The starting design was a 92-residue minibinder that lay along an exposed strand of its target, a SAM-dependent methyltransferase from an unclassified Caldivirga, with a helix on either side.

Target sequence: MSIRVPYVPTPTSVAIDIIRRVNPRPGEVIVDAGAGECNVVIAAAKQFNLVGLGIEKDPLLVKRCLERISEERLYGKVYVVWGDIFKFNYSIADIVYLYLGTDVNRELAPMLFSTLRRGSRVVSHDFEIPGYKPIESGVVKGPLREHRYYVYVK

Starting binder sequence: DVFEERVDALKEWAEENIDGDAPIAFVPYHDEETGESGVYMLYIDDDGEKMAVIVDLNDDDDDDFELELYPLEDSGLDDEIAYRIIDALSLN

In silico complex, binder last:
Amino acid sequence: MSIRVPYVPTPTSVAIDIIRRVNPRPGEVIVDAGAGECNVVIAAAKQFNLVGLGIEKDPLLVKRCLERISEERLYGKVYVVWGDIFKFNYSIADIVYLYLGTDVNRELAPMLFSTLRRGSRVVSHDFEIPGYKPIESGVVKGPLREHRYYVYVK
Amino acid sequence: DVFEERVDALKEWAEENIDGDAPIAFVPYHDEETGESGVYMLYIDDDGEKMAVIVDLNDDDDDDFELELYPLEDSGLDDEIAYRIIDALSLN
């Protein structure tokens, strides 16, 4: 039972409500693993004054993310890596945002948690991380449905 | 649109000149003094050297587009987060 997660933009209000659950502080670094057009990291930068880093493999999505950063004038605040979420050192992150699917979460988790700093938070949208117990979970309302979230701490 | 063409050209260049699996960090910038906007394209080459390519995204005339490579320390980039990002691209 393997789920390949297609790109689905996260509504801005949902991203904001989910990120709020990890008590973000201005200047913290949020990494969105599988960033798409960077909606999550853009929302995080604008709403919480975070530094956002999107990691995305699809070059079309990377280009669209760069266009949005320019349009929003988020220089020095939002960055993009065209690369593999499985080949990244997550020690830069204070917060990691995941919207990947259970099978991808299972595969990513050992490397993710091995490189995270103690005290860093992971929030997973809709999907649990197999083998890890969240410290908090819940639901936020979106425009079309409720969205689940699960919070983990290194 | 000029922005898309330049990003496409940079990506095509990277595929030919950098290991195809190597990640590339994009660092958008805007210089308040000059009004210039663009992107630093950061990568680690086959020899392990940190490199930067600088692209001005505001120029709307592309007849003679050429890429210039710099060692990162010679690129003029002064963004501390960007330096942390390129370090995160190495799994060692």
């Amino acid at each position: 039972m393997s789920i390949r997660v297609p790109y689905v933009p996260t509504p801005t209000s949902v991203a904001i409500d989910i990120i709020r659950r990890v008590n973000p502080r201005p200047g913290e670094v949020i990494v969105d693993a599988g960033a798409g057009e960077c909606n999550v990291v853009i929302a995080a930068a604008k709403q919480f004054n975070l530094v956002g880093l999107g990691i995305e493999k699809d070059p079309l999505l990377v280009k669209r993310c760069l266009e949005r950063i320019s349009e929003e004038r988020l220089y020095g605040k939002v960055y993009v890596v065209w690369g593999d979420i499985f080949k990244f050192n997550y020690s830069i992150a204070d917060i990691v945002y995941l919207y990947l699917g259970t099978d991808v979460n299972r595969e990513l988790a050992p490397m993710l948690f091995s490189t995270l700093r103690r005290g860093s938070r992971v929030v997973s949208h809709d999907f649990e991380i197999p083998g890890y117990k969240p410290i908090e979970s819940g639901v936020v309302k979106g425009p079309l449905r409720e969205h689940r979230y699960y919070v983990y701490v290194k | 649109d000029v922005f898309e063409e330049r990003v496409d050209a940079l990506k095509e260049w990277a595929e030919e000149n950098i290991d195809g699996d190597a990640p590339i960090a994009f660092v958008p910038y805007h210089d308040e003094e000059t009004g210039e906007s663009g992107v630093y394209m950061l990568y680690i080459d086959d020899d392990g050297e940190k490199m930067a390519v600088i692209v001005d995204l505001n120029d709307d005339d592309d007849d003679d587009f050429e890429l210039e490579l710099y060692p990162l320390e010679d690129s003029g980039l002064d963004d501390e987060i960007a330096y942390r990002i390129i370090d995160a691209l190495s799994l060692n």

Binder I24 and F26, on the first strand, made backbone hydrogen bonds with target W82 and V80. The binder's first helix rested against target K63, L66 and E67, while its second covered target V51, L53 and Y79 and reached the loop from K87 to I92. All structures and effects on binding described here were computed, not measured. Each round altered the baseline, the best design up to that point.

Round 1 introduced P23I/I24Y/H30V, and computed binding stayed about level. Binder I23 settled against target G83 and K87, and Y24 kept the backbone bond and packing with target W82. Binder V30 still met target Y75 but could not replace the histidine's hydrogen bond to target R73. Gains and losses may have cancelled, and the starting design remained the baseline.

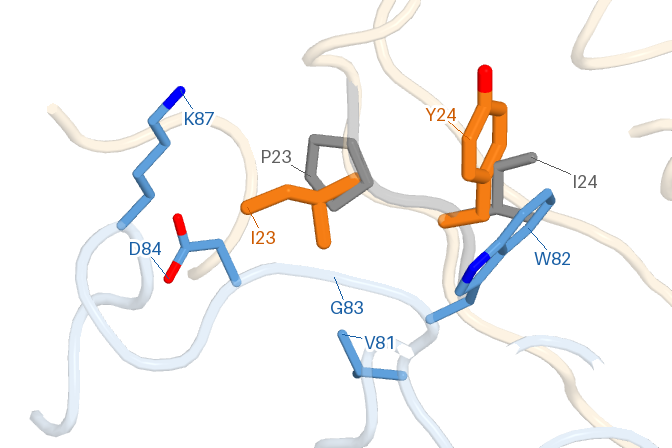
P23I and I24Y are shown with target V81, W82, G83, D84 and K87, with old side chains in gray, new ones in orange and target residues in blue. Throughout, dashed lines are the polar contacts of just the one model drawn; the text counts only contacts that most of the models share.

With F3H/D21T/I24L in round 2, the modelled interface deteriorated sharply. Binder F3, in the first helix, had lain against target L66 and E67, whereas the smaller, more polar histidine found no stable partner. Binder T21 only grazed target K87, and L24 preserved the contacts with target W82. The lost aromatic packing was the likeliest cause, although it was not tested alone.

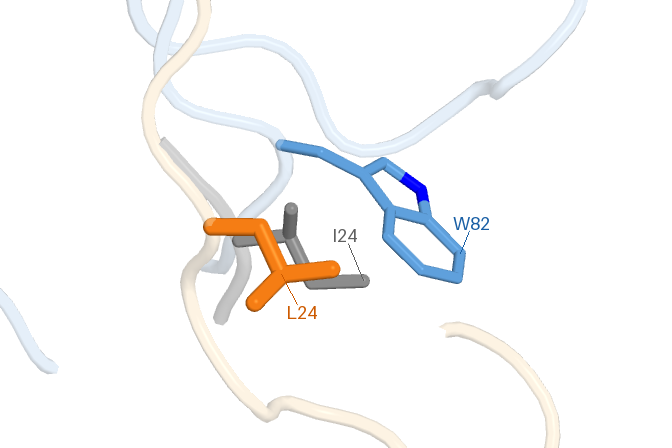
I24L is shown beside target W82.

A82V, in round 3, made little difference to predicted binding. This position in the binder's second helix had only brushed target Y79, and valine made no lasting contact. Nearby, binder D79 lost its hydrogen bond and packing with that tyrosine, while small gains appeared elsewhere. The substitution was not kept.

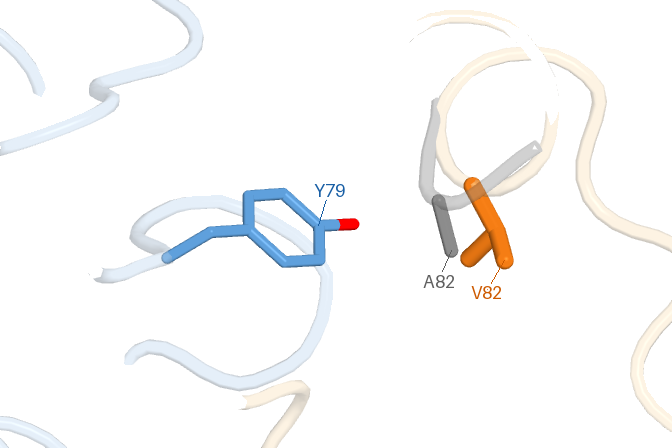
A82V is shown with target Y79.

In round 4, I85H was predicted to impair binding severely. Histidine sat against target L53 and Y79 just as isoleucine had, so the contacts alone did not explain the drop. A polar ring is costly to bury without hydrogen-bond partners, and it probably suited this hydrophobic patch much less well than a branched aliphatic chain.

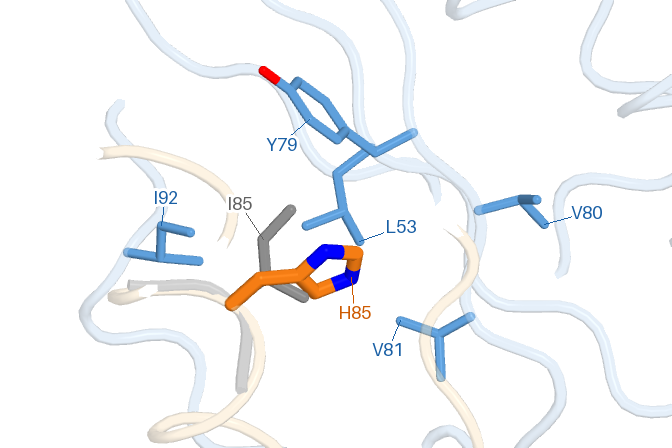
I85H is shown among target L53, Y79, V80, V81 and I92.

Round 5 combined D1L/E4A/I24L, which left computed binding essentially unchanged and was not adopted. Removing the two acids near the binder's N-terminus relieved their like-charge approach to target E67, but neither replacement made a firm contact. Binder L24 again held target W82. Its tolerance here suggested that the damage in round 2 had come from F3H or D21T.

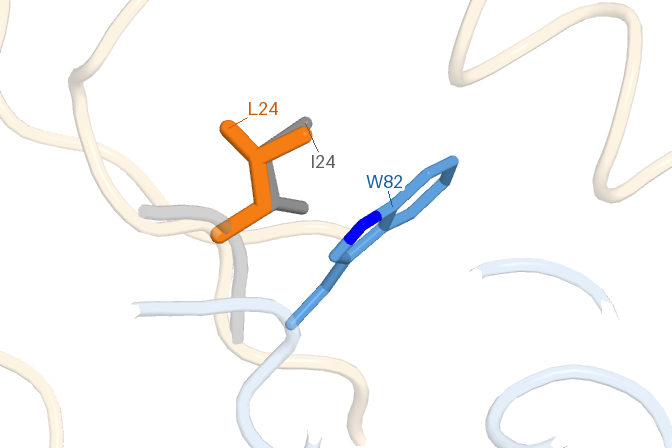
I24L is drawn against target W82.

A88S, in round 6, was predicted to improve binding. Near the end of the binder's second helix, serine retained alanine's packing on target F88 and N89 and its backbone bond to N89. A small polar group may suit this loop edge, but no new hydrogen bond accounted for the gain. Binder E4 paired with target K63 and binder P28 reached target L66, though both had also done so in neutral rounds. The A88S design became the baseline.

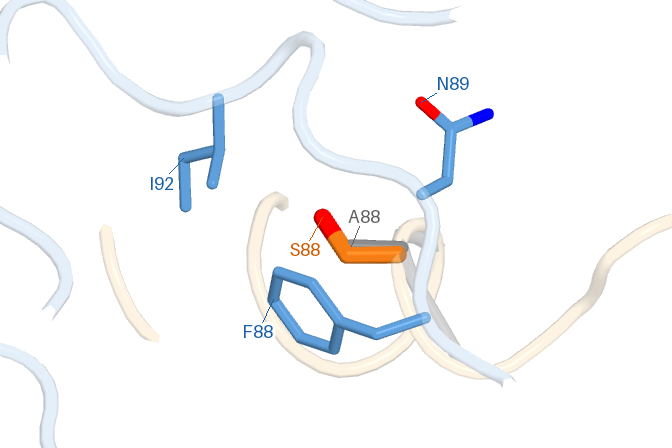
A88S is shown with target F88, N89 and I92.

Computed binding went down with D8L in round 7. Aspartate on the binder's first helix had formed a salt bridge with target K63. Leucine could not pair with the charge and found no steady contact in exchange, which suggested that the acid was useful here.

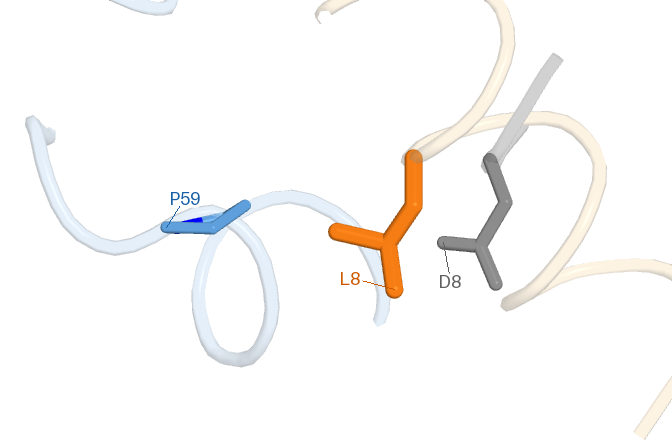
D8L is shown near target P59, with the old binder overlaid on the new pose.

Round 8 tested Y29F, and the design was predicted to bind more weakly. Both rings, on the binder's first strand, made only glancing contact with target Y75. The contacts offered no explanation for the cost of removing the hydroxyl.

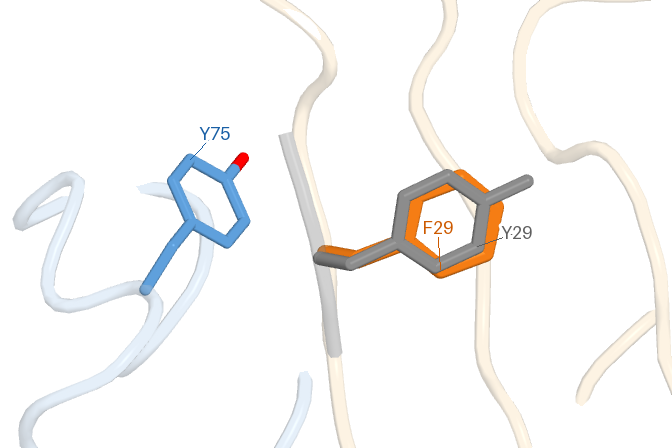
Y29F is shown beside target Y75.

R84Y was computed to be unfavorable in round 9. Arginine, on the binder's second helix, had packed against target I92 and hydrogen-bonded to its backbone, despite lying near the like charge of target R117. Tyrosine removed that repulsion and kept the packing, but lost the bond. The long, flexible arginine may have fitted this edge better than a rigid ring.

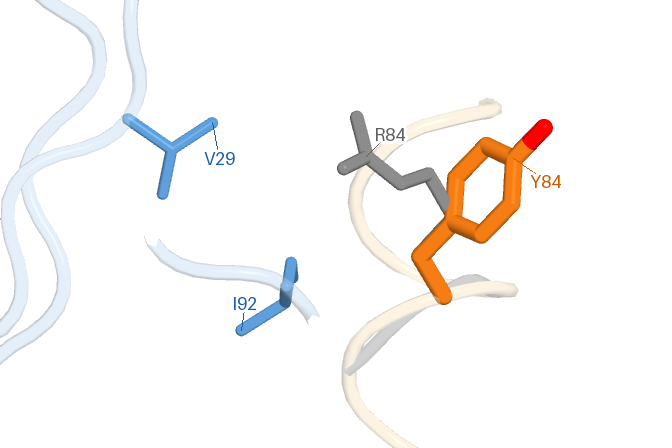
R84Y is shown with target V29 and I92.

In round 10, V7S caused the modelled interface to deteriorate. Serine on the binder's first helix still touched target K63, but the salt bridge from binder E4 to that lysine disappeared. Valine probably offered a better nonpolar surface for the lysine's hydrocarbon stem.

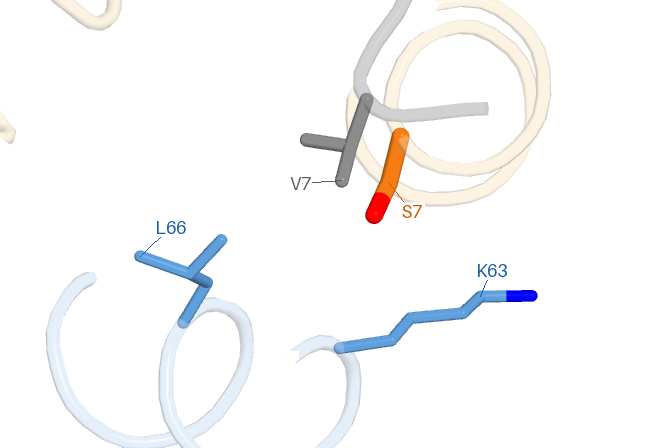
V7S is shown with target K63 and L66.

A14M followed in round 11, with no appreciable effect on predicted binding. Alanine had been at the fringe of target W82, and the longer methionine gained no stable contact. Elsewhere on the binder's first helix, V7 shifted from target K63 to W82 and D1 paired with K63, without net benefit. The A88S design remained the baseline.

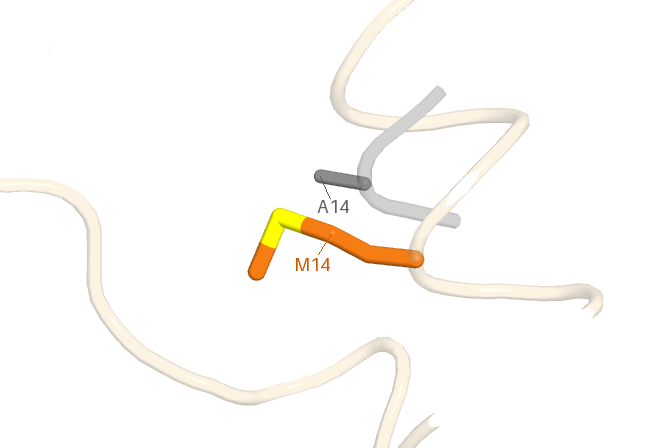
A14M is shown with the old binder overlaid on the new pose and no target residue close enough to draw.

Round 12 brought K11F/P23N/S37T, and the design was predicted to bind more tightly. Binder K11 had touched target P59 and W82, and phenylalanine extended this packing to target V62, K63 and L66, a largely nonpolar surface suited to a ring. In the loop before the binder's first strand, N23 lay against target V81 and G83 and hydrogen-bonded to the backbone of target D84 and K87, which proline's side chain cannot do. Binder T37, like the serine before it, hardly reached target Y75. No one substitution could be credited, and all three entered the baseline.

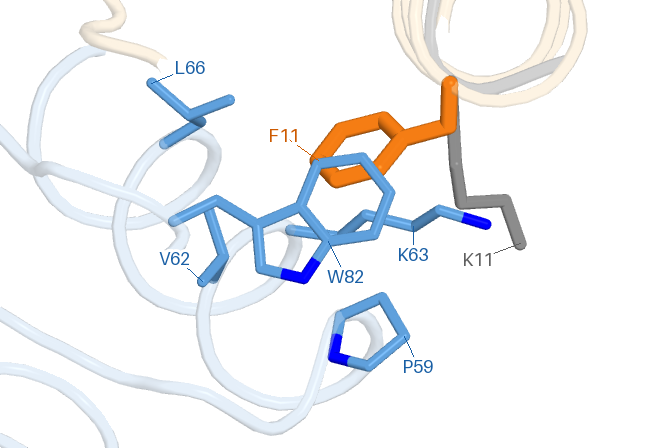
K11F is shown among target P59, V62, K63, L66 and W82.

With F11A in round 13, computed binding held roughly steady. Alanine gave up the ring's broad packing and only skimmed target W82, while binder E4 and V7 regained their contacts with target K63. The ring was therefore apparently dispensable. The previous gain may have come from removing the lysine near target K63, or from the accompanying substitutions. The baseline kept F11.

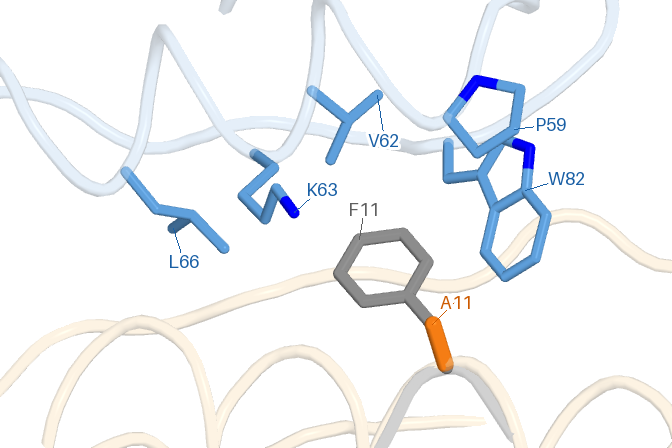
F11A is shown with target P59, V62, K63, L66 and W82.

Round 14 tried V7I/N23L/P28L, which was computed to be about neutral. Binder I7 packed on target L66, and binder L28 added target S70 to proline's contacts. Binder L23 traded asparagine's hydrogen bonds for wider packing along the target loop, out to F88. The extra hydrophobic contact may only have offset the lost bonds, and the set was not retained.

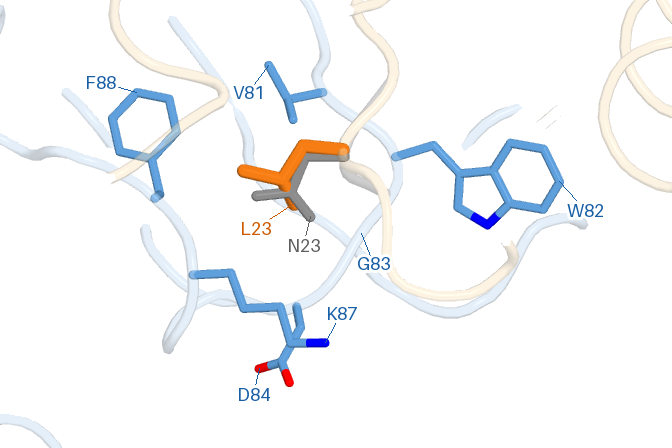
N23L is shown with target V81, W82, G83, D84, K87 and F88.

V2I/V7I/Y29F, in round 15, neither raised nor lowered predicted binding appreciably. Binder position 2 stayed clear of the target, I7 again reached target L66, and F29 remained marginal to target Y75. Since Y29F alone had been unfavorable, either the isoleucines compensated or its cost depended on the surrounding sequence. The baseline stood.

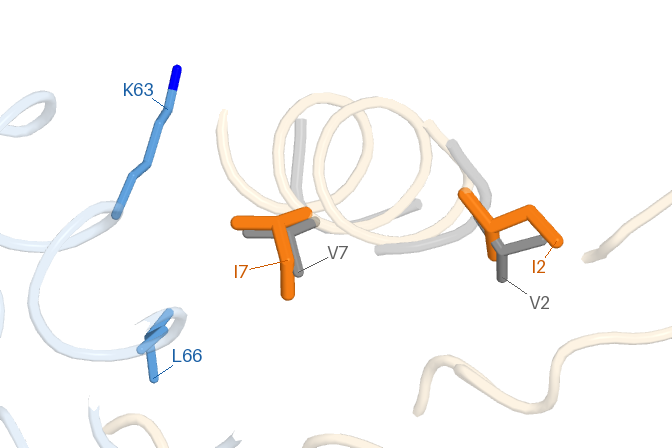
V7I and V2I are shown with target K63 and L66.

In round 16, D21E/Y29K/S88V left the modelled interface about as good as before and was not carried forward. The longer acid at binder position 21 formed a salt bridge with target K87, while K29 scarcely met target Y75. Binder V88 kept the backbone bond to target N89 and added packing on target I92, but binder R84 lost its bond to I92 along with its approach to target R117. Neither that bond nor the serine hydroxyl seemed indispensable in this combination.

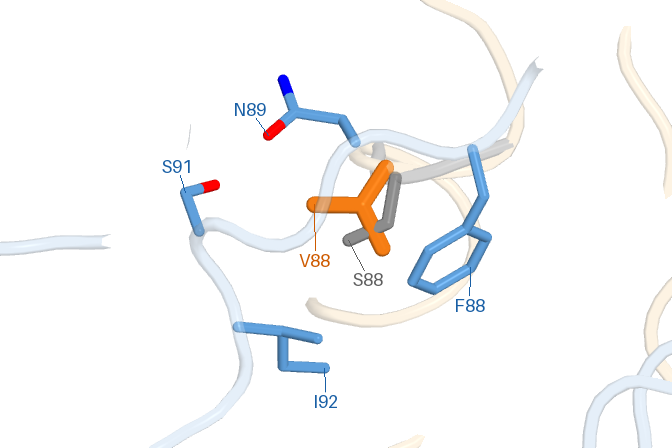
S88V is shown with target F88, N89, S91 and I92.

Round 17 made V2I/N23L/S90G, and computed binding was much the same. Binder L23 again replaced hydrogen bonds with packing, while I2 and G90 had no steady target contact. Binder D21 gained a salt bridge with target K87, but binder R84 and S88 lost their bonds to the backbone of target I92 and N89. These exchanges appeared to balance, and the baseline was unchanged.

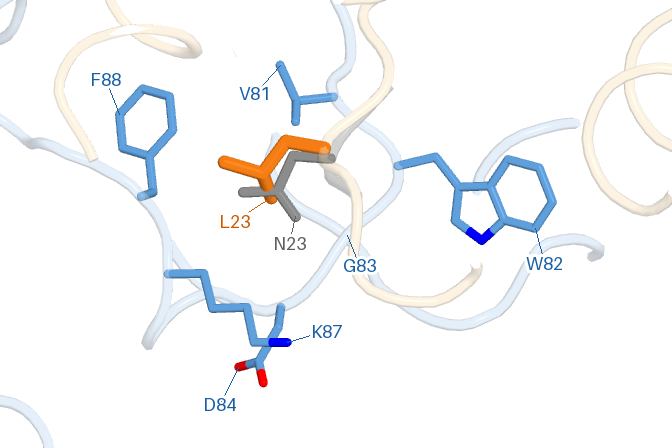
N23L is drawn against target V81, W82, G83, D84, K87 and F88.

The best design overall came from round 12 and carried K11F/P23N/S37T/A88S. Its interface was confidently modelled, and it was predicted to bind far more tightly than the starting design.

Final binder sequence: DVFEERVDALFEWAEENIDGDANIAFVPYHDEETGETGVYMLYIDDDGEKMAVIVDLNDDDDDDFELELYPLEDSGLDDEIAYRIIDSLSLN

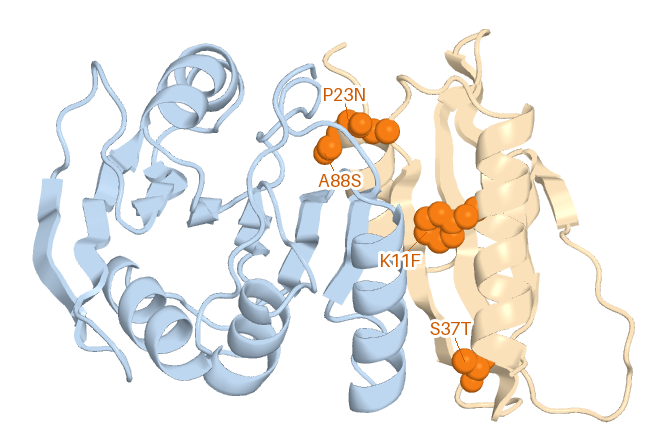
The final complex is shown with the target in pale blue, the binder in pale orange and the side chains that differ from the start as orange spheres.

For this target, the predictions favored a binder strand paired through positions 24 and 26 with target W82 and V80, and flanked by nonpolar packing. Position 24 accepted isoleucine, leucine or tyrosine, consistent with a role resting largely on its backbone. F26 and I81 packed on the target throughout but were never varied. The clearest side-chain preference was at binder position 85, for isoleucine over histidine against target L53 and Y79. On the first helix, the models favored an acid at 8 for target K63, valine or isoleucine at 7, and probably an aromatic at 3 for target L66.

At the edges, the predictions favored serine over alanine at binder position 88, arginine over tyrosine at 84 and, less certainly, tyrosine at 29. Position 11 did about equally well with phenylalanine or alanine, and position 23 accommodated asparagine or, in combinations, leucine. The changes to avoid were polar replacements at the hydrophobic contacts of positions 85, 7 and probably 3, and removal of the charge at 8. Extra bulk at the marginal positions 14 and 82 brought no predicted benefit.